Interviewer: The target is the phage major tail tube protein from Alteromonadales: MAKSPKILKKFKLSVDGQGYLGIADEITLPKVTVKTREVTSGFQAPIELDIGQLEKLEGSITLLEYNDAVMKLLGGWGVKTTTMTARGAIQAQGEAPVPVVVTLEGFFKEVDMGNWKDGEEAKLTMQYTVQKYQLKIGQDEIYNIDLYNDTRIINGKDQMKLLRAAIGE

The starting design is a 64-residue minibinder: SELEEQLENLEQLLERLERYVEIAKKSSSEISKDIAPMLEDLIEQTEEYIEIVKKLIEKKEKSS

Predicted complex (target, then binder):
């Protein structure tokens, strides 16, 4: 079974210092991987353990509109740390809504202005790299990752503390 | 233990994610329906993490 990328569609996007920015047509979320790896050393059997290792946190955001706030965001491209919040919800009749909130703090690395032809939808796609990534669904904090402070929280638990407890530290 | 607590938390999270997938798929909202693939990906990731935590529990028991 092919694994789908983590994409959020039509989430409401806001940026610290500028407020509501618009509707993000698509947001591709960073990939978070917890891996095991083999380590070969001397006369001992290989040990396969690497909990908490993270891949580079990258993704993209696609916008269908330009406004003054978007143009200001583009003006800080590549230099200024930006904190973005994307908000949506899971709603169905007869169910309490389940909020979905993503917070990304980092930098844009590439901007693609798209195709500006008559009668076609213009898209602005921004590639990002983040240092902080938070994902909340309902009451659950799925991810809270801060690369500056080496924080790795999954489902409310600090993974580095959990690893240390497992090996007797 | 903290490992056993985390395993239980992850199993409870898995149950909630499965419920959220059901809610998302029955929604009349396209925004809600479009969240379901992300939730399914989280379910798979959570199942993988559960297996890692189980292996850590086994290793701790063997080293005691």
């Amino acid at each position: 079974m092919a694994k789908s990328p983590k994409i959020l569609k039509k989430f409401k996007l806001s940026v610290d210092g500028q407020g509501y920015l618009g509707i993000a047509d698509e947001i591709t979320l960073p990939k978070v991987t917890v891996k095991t790896r083999e380590v070969t050393s001397g006369f001992q059997a290989p040990i396969e353990l690497d909990i908490g290792q993270l891949e580079k946190l990258e993704g993209s955001i696609t916008l269908l509109e330009y406004n003054d706030a978007v143009m200001k965001l583009l003006g800080g491209w590549g230099v200024k740390t930006t904190t973005m919040t994307a908000r949506g919800a899971i709603q169905a009749q007869g169910e309490a809504p389940v909020p979905v909130v993503v917070t990304l703090e980092g930098f844009f690395k590439e901007v693609d202005m798209g195709n500006w032809k008559d009668g076609e939808e213009a898209k602005l796609t921004m590639q990002y790299t983040v240092q902080k990534y938070q994902l909340k669904i309902g009451q659950d904090e799925i991810y809270n990752i801060d690369l500056y402070n080496d924080t790795r929280i999954i489902n409310g638990k600090d993974q580095m503390k959990l690893l240390r407890a497992a090996i007797g530290e | 233990s903290e490992l056993e607590e985390q395993l239980e938390n992850l199993e409870q999270l898995l149950e909630r994610l499965e419920r959220y997938v059901e809610i998302a798929k029955k929604s009349s909202s396209e925004i809600s329906k479009d969240i379901a693939p992300m939730l399914e990906d989280l379910i798979e990731q959570t199942e993988e993490y559960i297996e890692i935590v189980k292996k850590l529990i086994e290793k701790k028991e063997k080293s005691s």

Where does it sit?

Designer: Its two helices cover hydrophobic target strand residues, including Phe11, Ile90 and Ile142, and reach helical residues such as Leu162. All structures and outcomes here are computed predictions, with no assay behind them.

Interviewer: What do the binder replacements Ile31→Gln and Tyr49→His do?

Designer: In the second helix, Ile31 touches target Lys10, while Tyr49 meets target Val34, Ile51, Ile154 and Gln159. The mutant comes out ahead in the prediction and becomes the current lead. His49 keeps only Val34, but Gln31 hydrogen-bonds to the target backbone at Lys9, Lys10 and Ala89, which may outweigh that loss.

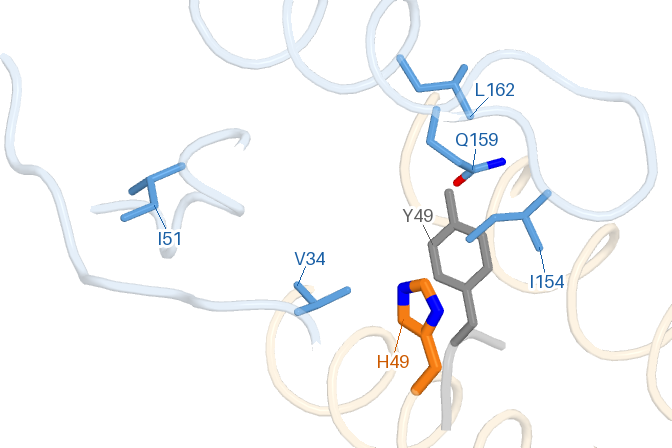
Tyr49→His near target Val34 and Gln159, with the old side chain gray, the new orange and target residues blue. The close-ups each come from a single predicted structure, whose polar contacts are dashed; the text counts only contacts that most of the models share.

Interviewer: And Asn9→Phe with Ser27→Gly?

Designer: Asn9, in the first helix, hydrogen-bonds to target Ile154 and Asn155; loop residue Ser27 bonds to target Gln91's backbone. The prediction is about level, so the current lead stays. Phe9 rests against target Gly156 and Lys157, perhaps offsetting the lost bonds.

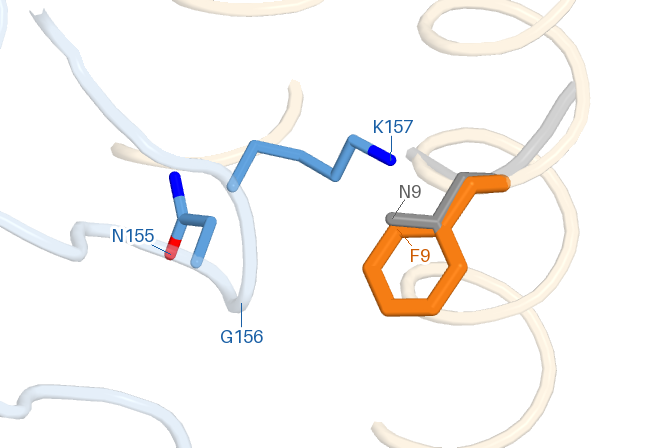
Asn9→Phe, with binders overlaid, near target Asn155, Gly156 and Lys157.

Interviewer: Leu13→Phe and Lys59→Phe?

Designer: Leu13 lies against target Ile142 and Asn155; Lys59 grazes target Glu48. This mutant comes out far behind. Phe13 adds target Ile154, but the binder shifts and its Asn9 loses hydrogen bonds, possibly through crowding.

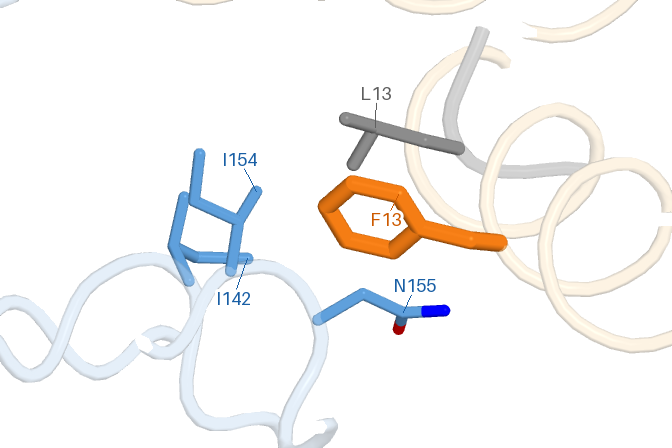
Leu13→Phe beside target Ile142, Ile154 and Asn155.

Interviewer: What about Gln31→Lys, Ser32→Glu and Leu56→Ile?

Designer: Gln31 holds the target backbone, Ser32 meets target Ile90 and Gln91, and Leu56 touches target Glu48. The prediction puts the mutant behind. Glu32 retains its predecessor's contacts and Ile56 makes little contact, while binder Lys31 loses the backbone bonds, a plausible cause.

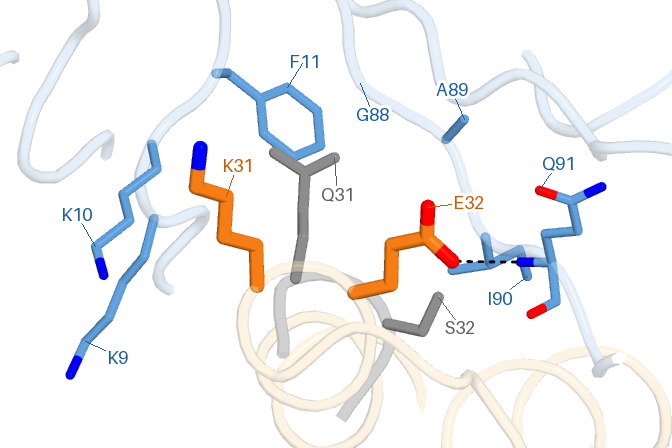
Gln31→Lys and Ser32→Glu near target Lys10, Ala89 and Gln91.

Interviewer: Asn9→Leu, Arg16→Asn and Met38→Tyr?

Designer: Asn9 and Arg16 bond to target Asn155, Arg16 forms a salt bridge with target Asp140, and Met38 touches target Lys6, Leu8 and Leu29. Together these come out far behind. Tyr38 gains a bond to target Tyr133, apparently too little to replace the salt bridge and Asn9's bonds.

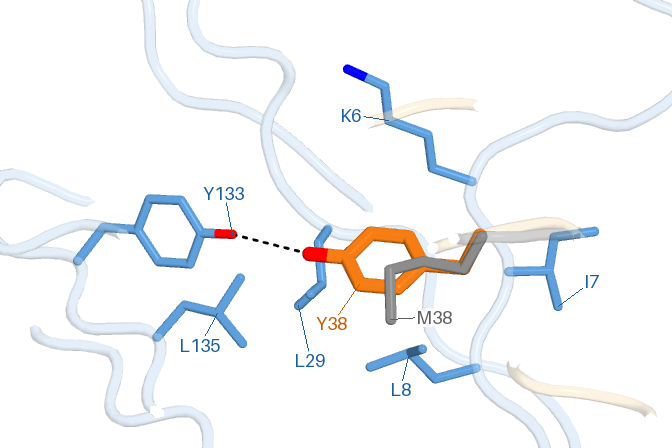
Met38→Tyr among target Leu8, Leu29 and Tyr133.

Interviewer: How do Leu17→Ile and Leu56→Phe fare?

Designer: Leu17 only brushes target Ile142, and Leu56 contacts target Glu48. The mutant comes out roughly even and is not kept. Ile17 has no stable contact and Phe56 meets target Leu49, suggesting tolerant edge positions.

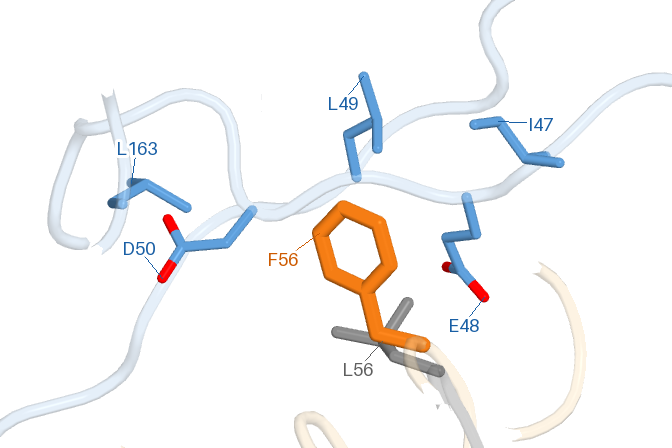
Leu56→Phe near target Glu48 and Leu49.

Interviewer: Gln6→Leu, Ile35→Trp and Leu42→Lys?

Designer: Gln6 bonds to target Gln159, Ile35 nestles against target Phe11 and Ile90, and Leu42 against target Lys6 and Tyr143. This lands far behind in the prediction. No reliable placement emerges, so contacts cannot explain it; tryptophan's bulk or lysine's charge may fit poorly.

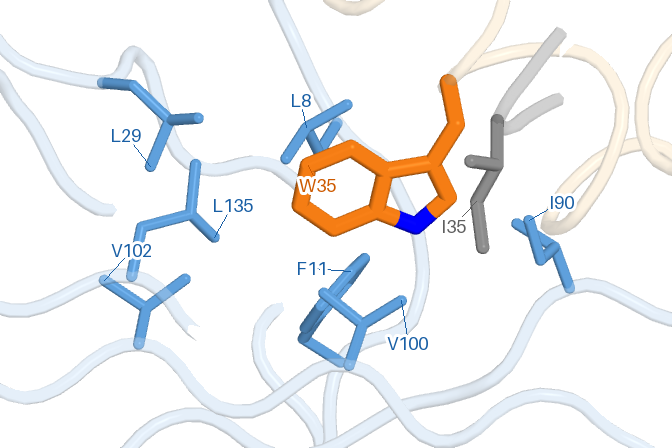
Ile35→Trp with target Phe11, Ile90 and Val100.

Interviewer: Arg16→Leu, Ser27→Ala and Leu42→Met?

Designer: Arg16 pairs with target Asp140, Ser27 bonds to target Gln91, and Leu42 touches target Lys6 and Tyr143. The mutant comes out behind. Met42 trades Lys6 for target Leu135, while the Leu16 and Ala27 side chains cannot hydrogen-bond, probably the greater cost.

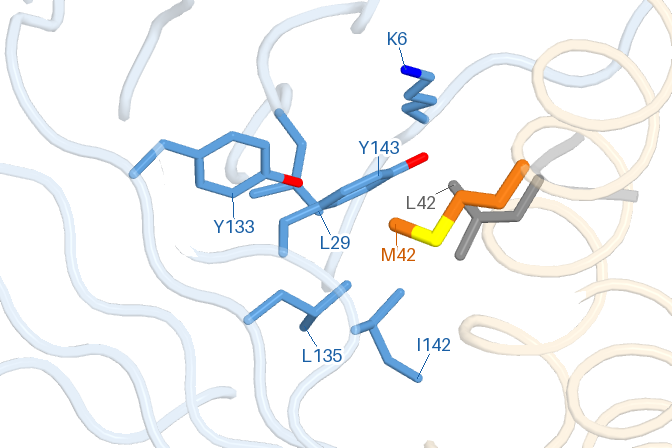
Leu42→Met near target Lys6, Leu135 and Tyr143.

Interviewer: What happens with Arg16→Ile, Leu17→Phe and Ile23→Leu?

Designer: Arg16 has its salt bridge, Leu17 skims target Ile142, and Ile23 covers target Ile90, Gln91 and Ala92. The prediction leaves this far behind. The binder sits differently, with Phe17 against target Val111 and Met113, suggesting the original fit is disrupted.

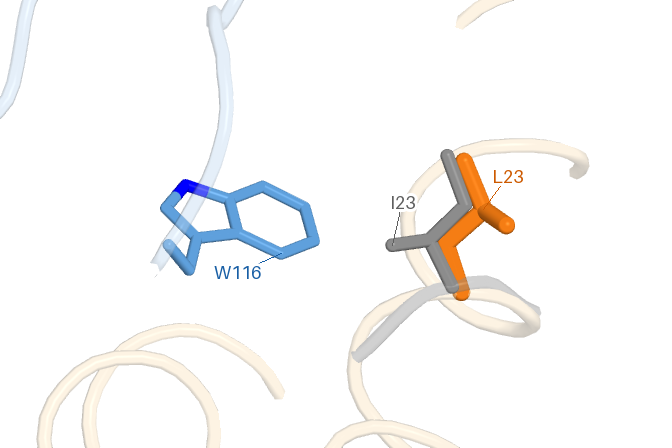
Ile23→Leu, with binders overlaid, near target Trp116.

Interviewer: Arg16→Pro and Ala24→Lys?

Designer: Arg16 engages target Asp140 and Asn155; Ala24 abuts target Ile90. The pair comes out far behind, without a dependable modelled arrangement. Proline may distort the first helix, and lysine may not fit alanine's space.

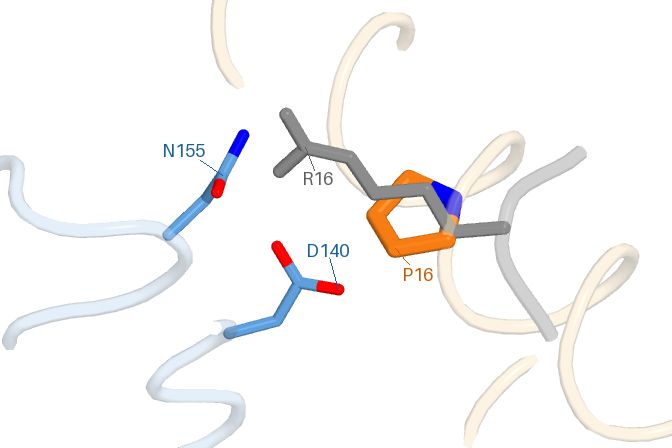
Arg16→Pro with target Asp140 and Asn155.

Interviewer: Gln6→Ile, Pro37→Asp and Lys62→Arg?

Designer: Gln6 bonds to target Gln159; the others make no lasting contact. This mutant comes out ahead in the prediction and becomes the current lead. Ile6 lies against target Gln159, Leu162 and Leu163, plausibly suiting that largely hydrophobic patch. Asp37 and Arg62 stay off the interface, though removing proline could steady the second helix, so credit is uncertain.

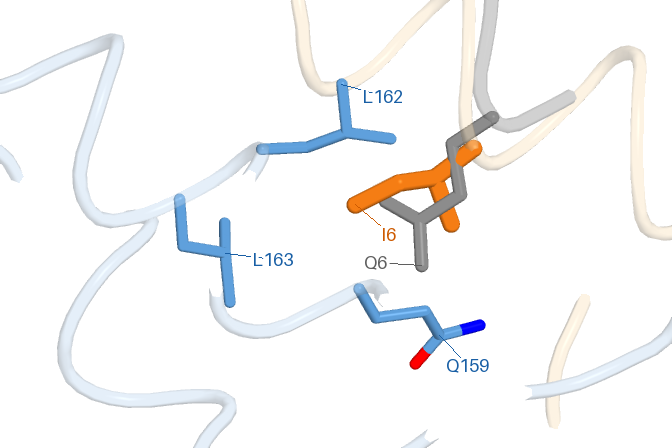
Gln6→Ile beside target Gln159, Leu162 and Leu163.

Interviewer: Leu13→Glu with Arg16→Gln?

Designer: Leu13 covers target Ile142, and Arg16 pairs with target Asp140. Against the new current lead, this comes out far behind. Glu13 touches target Ile154 instead, and Gln16 loses the salt bridge. Negative charge probably suits these target isoleucines poorly.

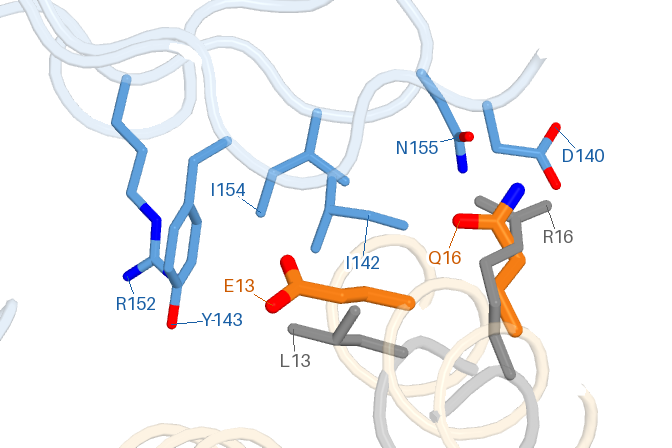
Leu13→Glu and Arg16→Gln near target Asp140, Ile142 and Ile154.

Interviewer: And Tyr20→Leu with Ala24→Asn?

Designer: Tyr20 touches target Val98 and bonds to target Asp140 and Ile137's backbone; Ala24 meets target Ile90. In the prediction, the mutant falls far behind. Asn24 still reaches Ile90, but Leu20 merely touches Ile137, suggesting tyrosine's ring and hydroxyl matter.

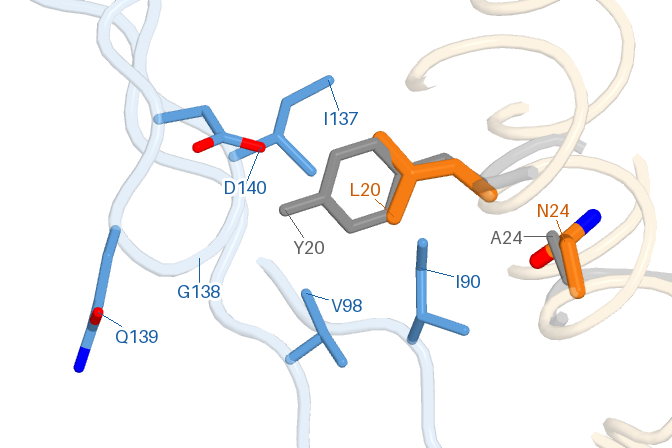
Tyr20→Leu and Ala24→Asn near target Ile90, Ile137 and Asp140.

Interviewer: Leu13→Phe, Arg16→Leu and Ser27→Ala?

Designer: The originals contact target Ile142, Asp140 and Gln91, respectively. The combination comes out behind. Phe13 adds target Tyr143 and Ile154, but the salt bridge and Ser27's bond disappear. The setback is smaller than with the earlier Phe13 mutant, so that ring alone may not explain the earlier drop.

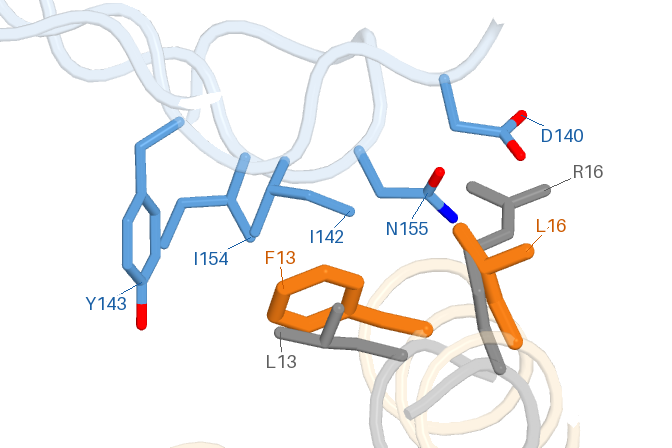
Leu13→Phe and Arg16→Leu near target Asp140, Ile142 and Tyr143.

Interviewer: What of Glu2→Leu and Ser32→Glu?

Designer: Glu2 touches target Leu162 and Ala166, near the like-charged target Glu169; Ser32 bonds to target Gln91's backbone. The prediction places this far behind. Leu2 meets target Ala165 and Ala166, while Glu32 loses steady contact. That may contribute, although Glu32 keeps its contacts in the earlier mutant, so context seems to matter.

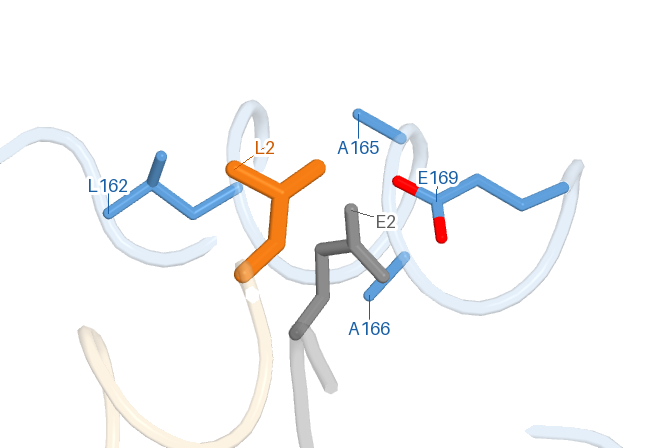
Glu2→Leu near target Ala165, Ala166 and Glu169.

Interviewer: Leu13→Ala and Gln45→Ile?

Designer: Leu13 rests on target Ile142 and Asn155; Gln45 bonds to target Val32's backbone. These come out far behind. Ala13 hardly reaches the target and Ile45 touches Val32 without bonding; either loss could be responsible.

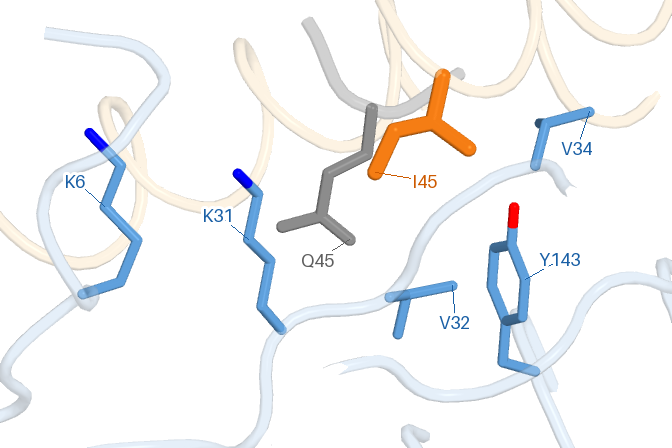
Gln45→Ile beside target Lys31, Val32 and Val34.

Interviewer: Arg16→Leu, Gln45→Asn and His49→Gln?

Designer: Arg16 pairs with target Asp140, Gln45 bonds to target Val32, and His49 to target Gln159. The mutant comes out behind in the prediction. Asn45 preserves the backbone bond and Gln49 still touches target Val34, so the missing salt bridge or Gln159 bond seems the likelier cause.

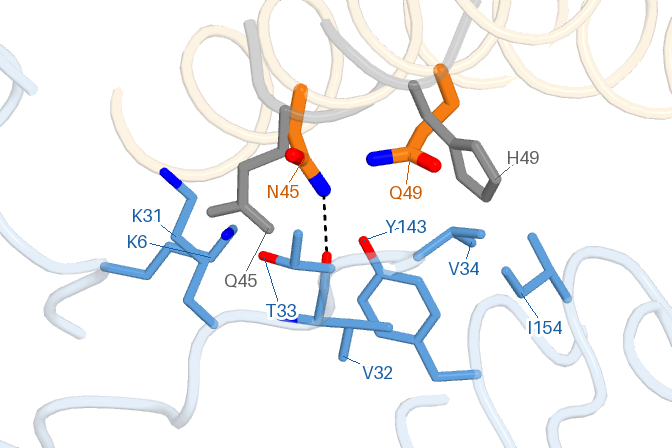
His49→Gln and Gln45→Asn near target Val32 and Val34.

Interviewer: Which design is best overall?

Designer: The one carrying Gln6→Ile, Ile31→Gln, Pro37→Asp, Tyr49→His and Lys62→Arg comes out far ahead of the start, with a confidently predicted interface: SELEEILENLEQLLERLERYVEIAKKSSSEQSKDIADMLEDLIEQTEEHIEIVKKLIEKKERSS

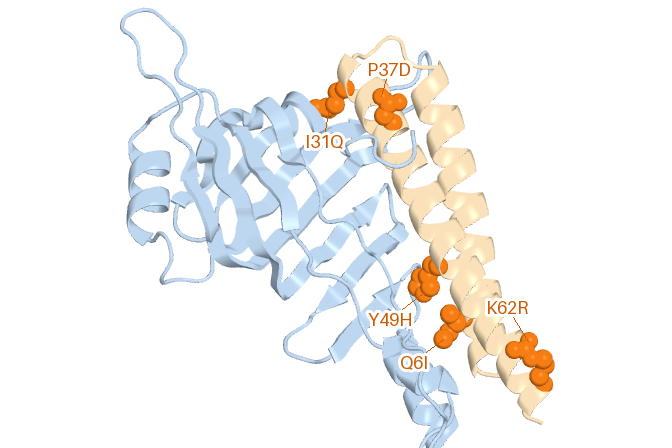
The final complex, with target pale blue, binder pale orange and changed side chains as orange spheres.

Interviewer: What does this target want from a binder?

Designer: The replacements come in groups, so individual preferences are inferences. The predictions favor medium-sized hydrophobic side chains at the nonpolar patches: Ile6 against target Leu162 and Leu163, Leu13 against target Ile142, Ile35 against target Phe11 and Ile90, and Leu42 against target Tyr143. A small Ala24 suits the space by target Ile90.

Around these, they favor polar side chains that reach the target's backbone: binder Asn9, Tyr20, Gln31, Ser32 and Gln45. Arg16 supplies a positive charge for target Asp140, and every mutant replacing it comes out behind.

They disfavor combinations that remove that salt bridge, shrink or charge binder position 13, enlarge positions 24 or 35, or put proline in the first helix. Trading hydrogen bonds for extra hydrophobic contact is usually not favored either, except where the target offers a matching patch, as it seems to at binder position 6.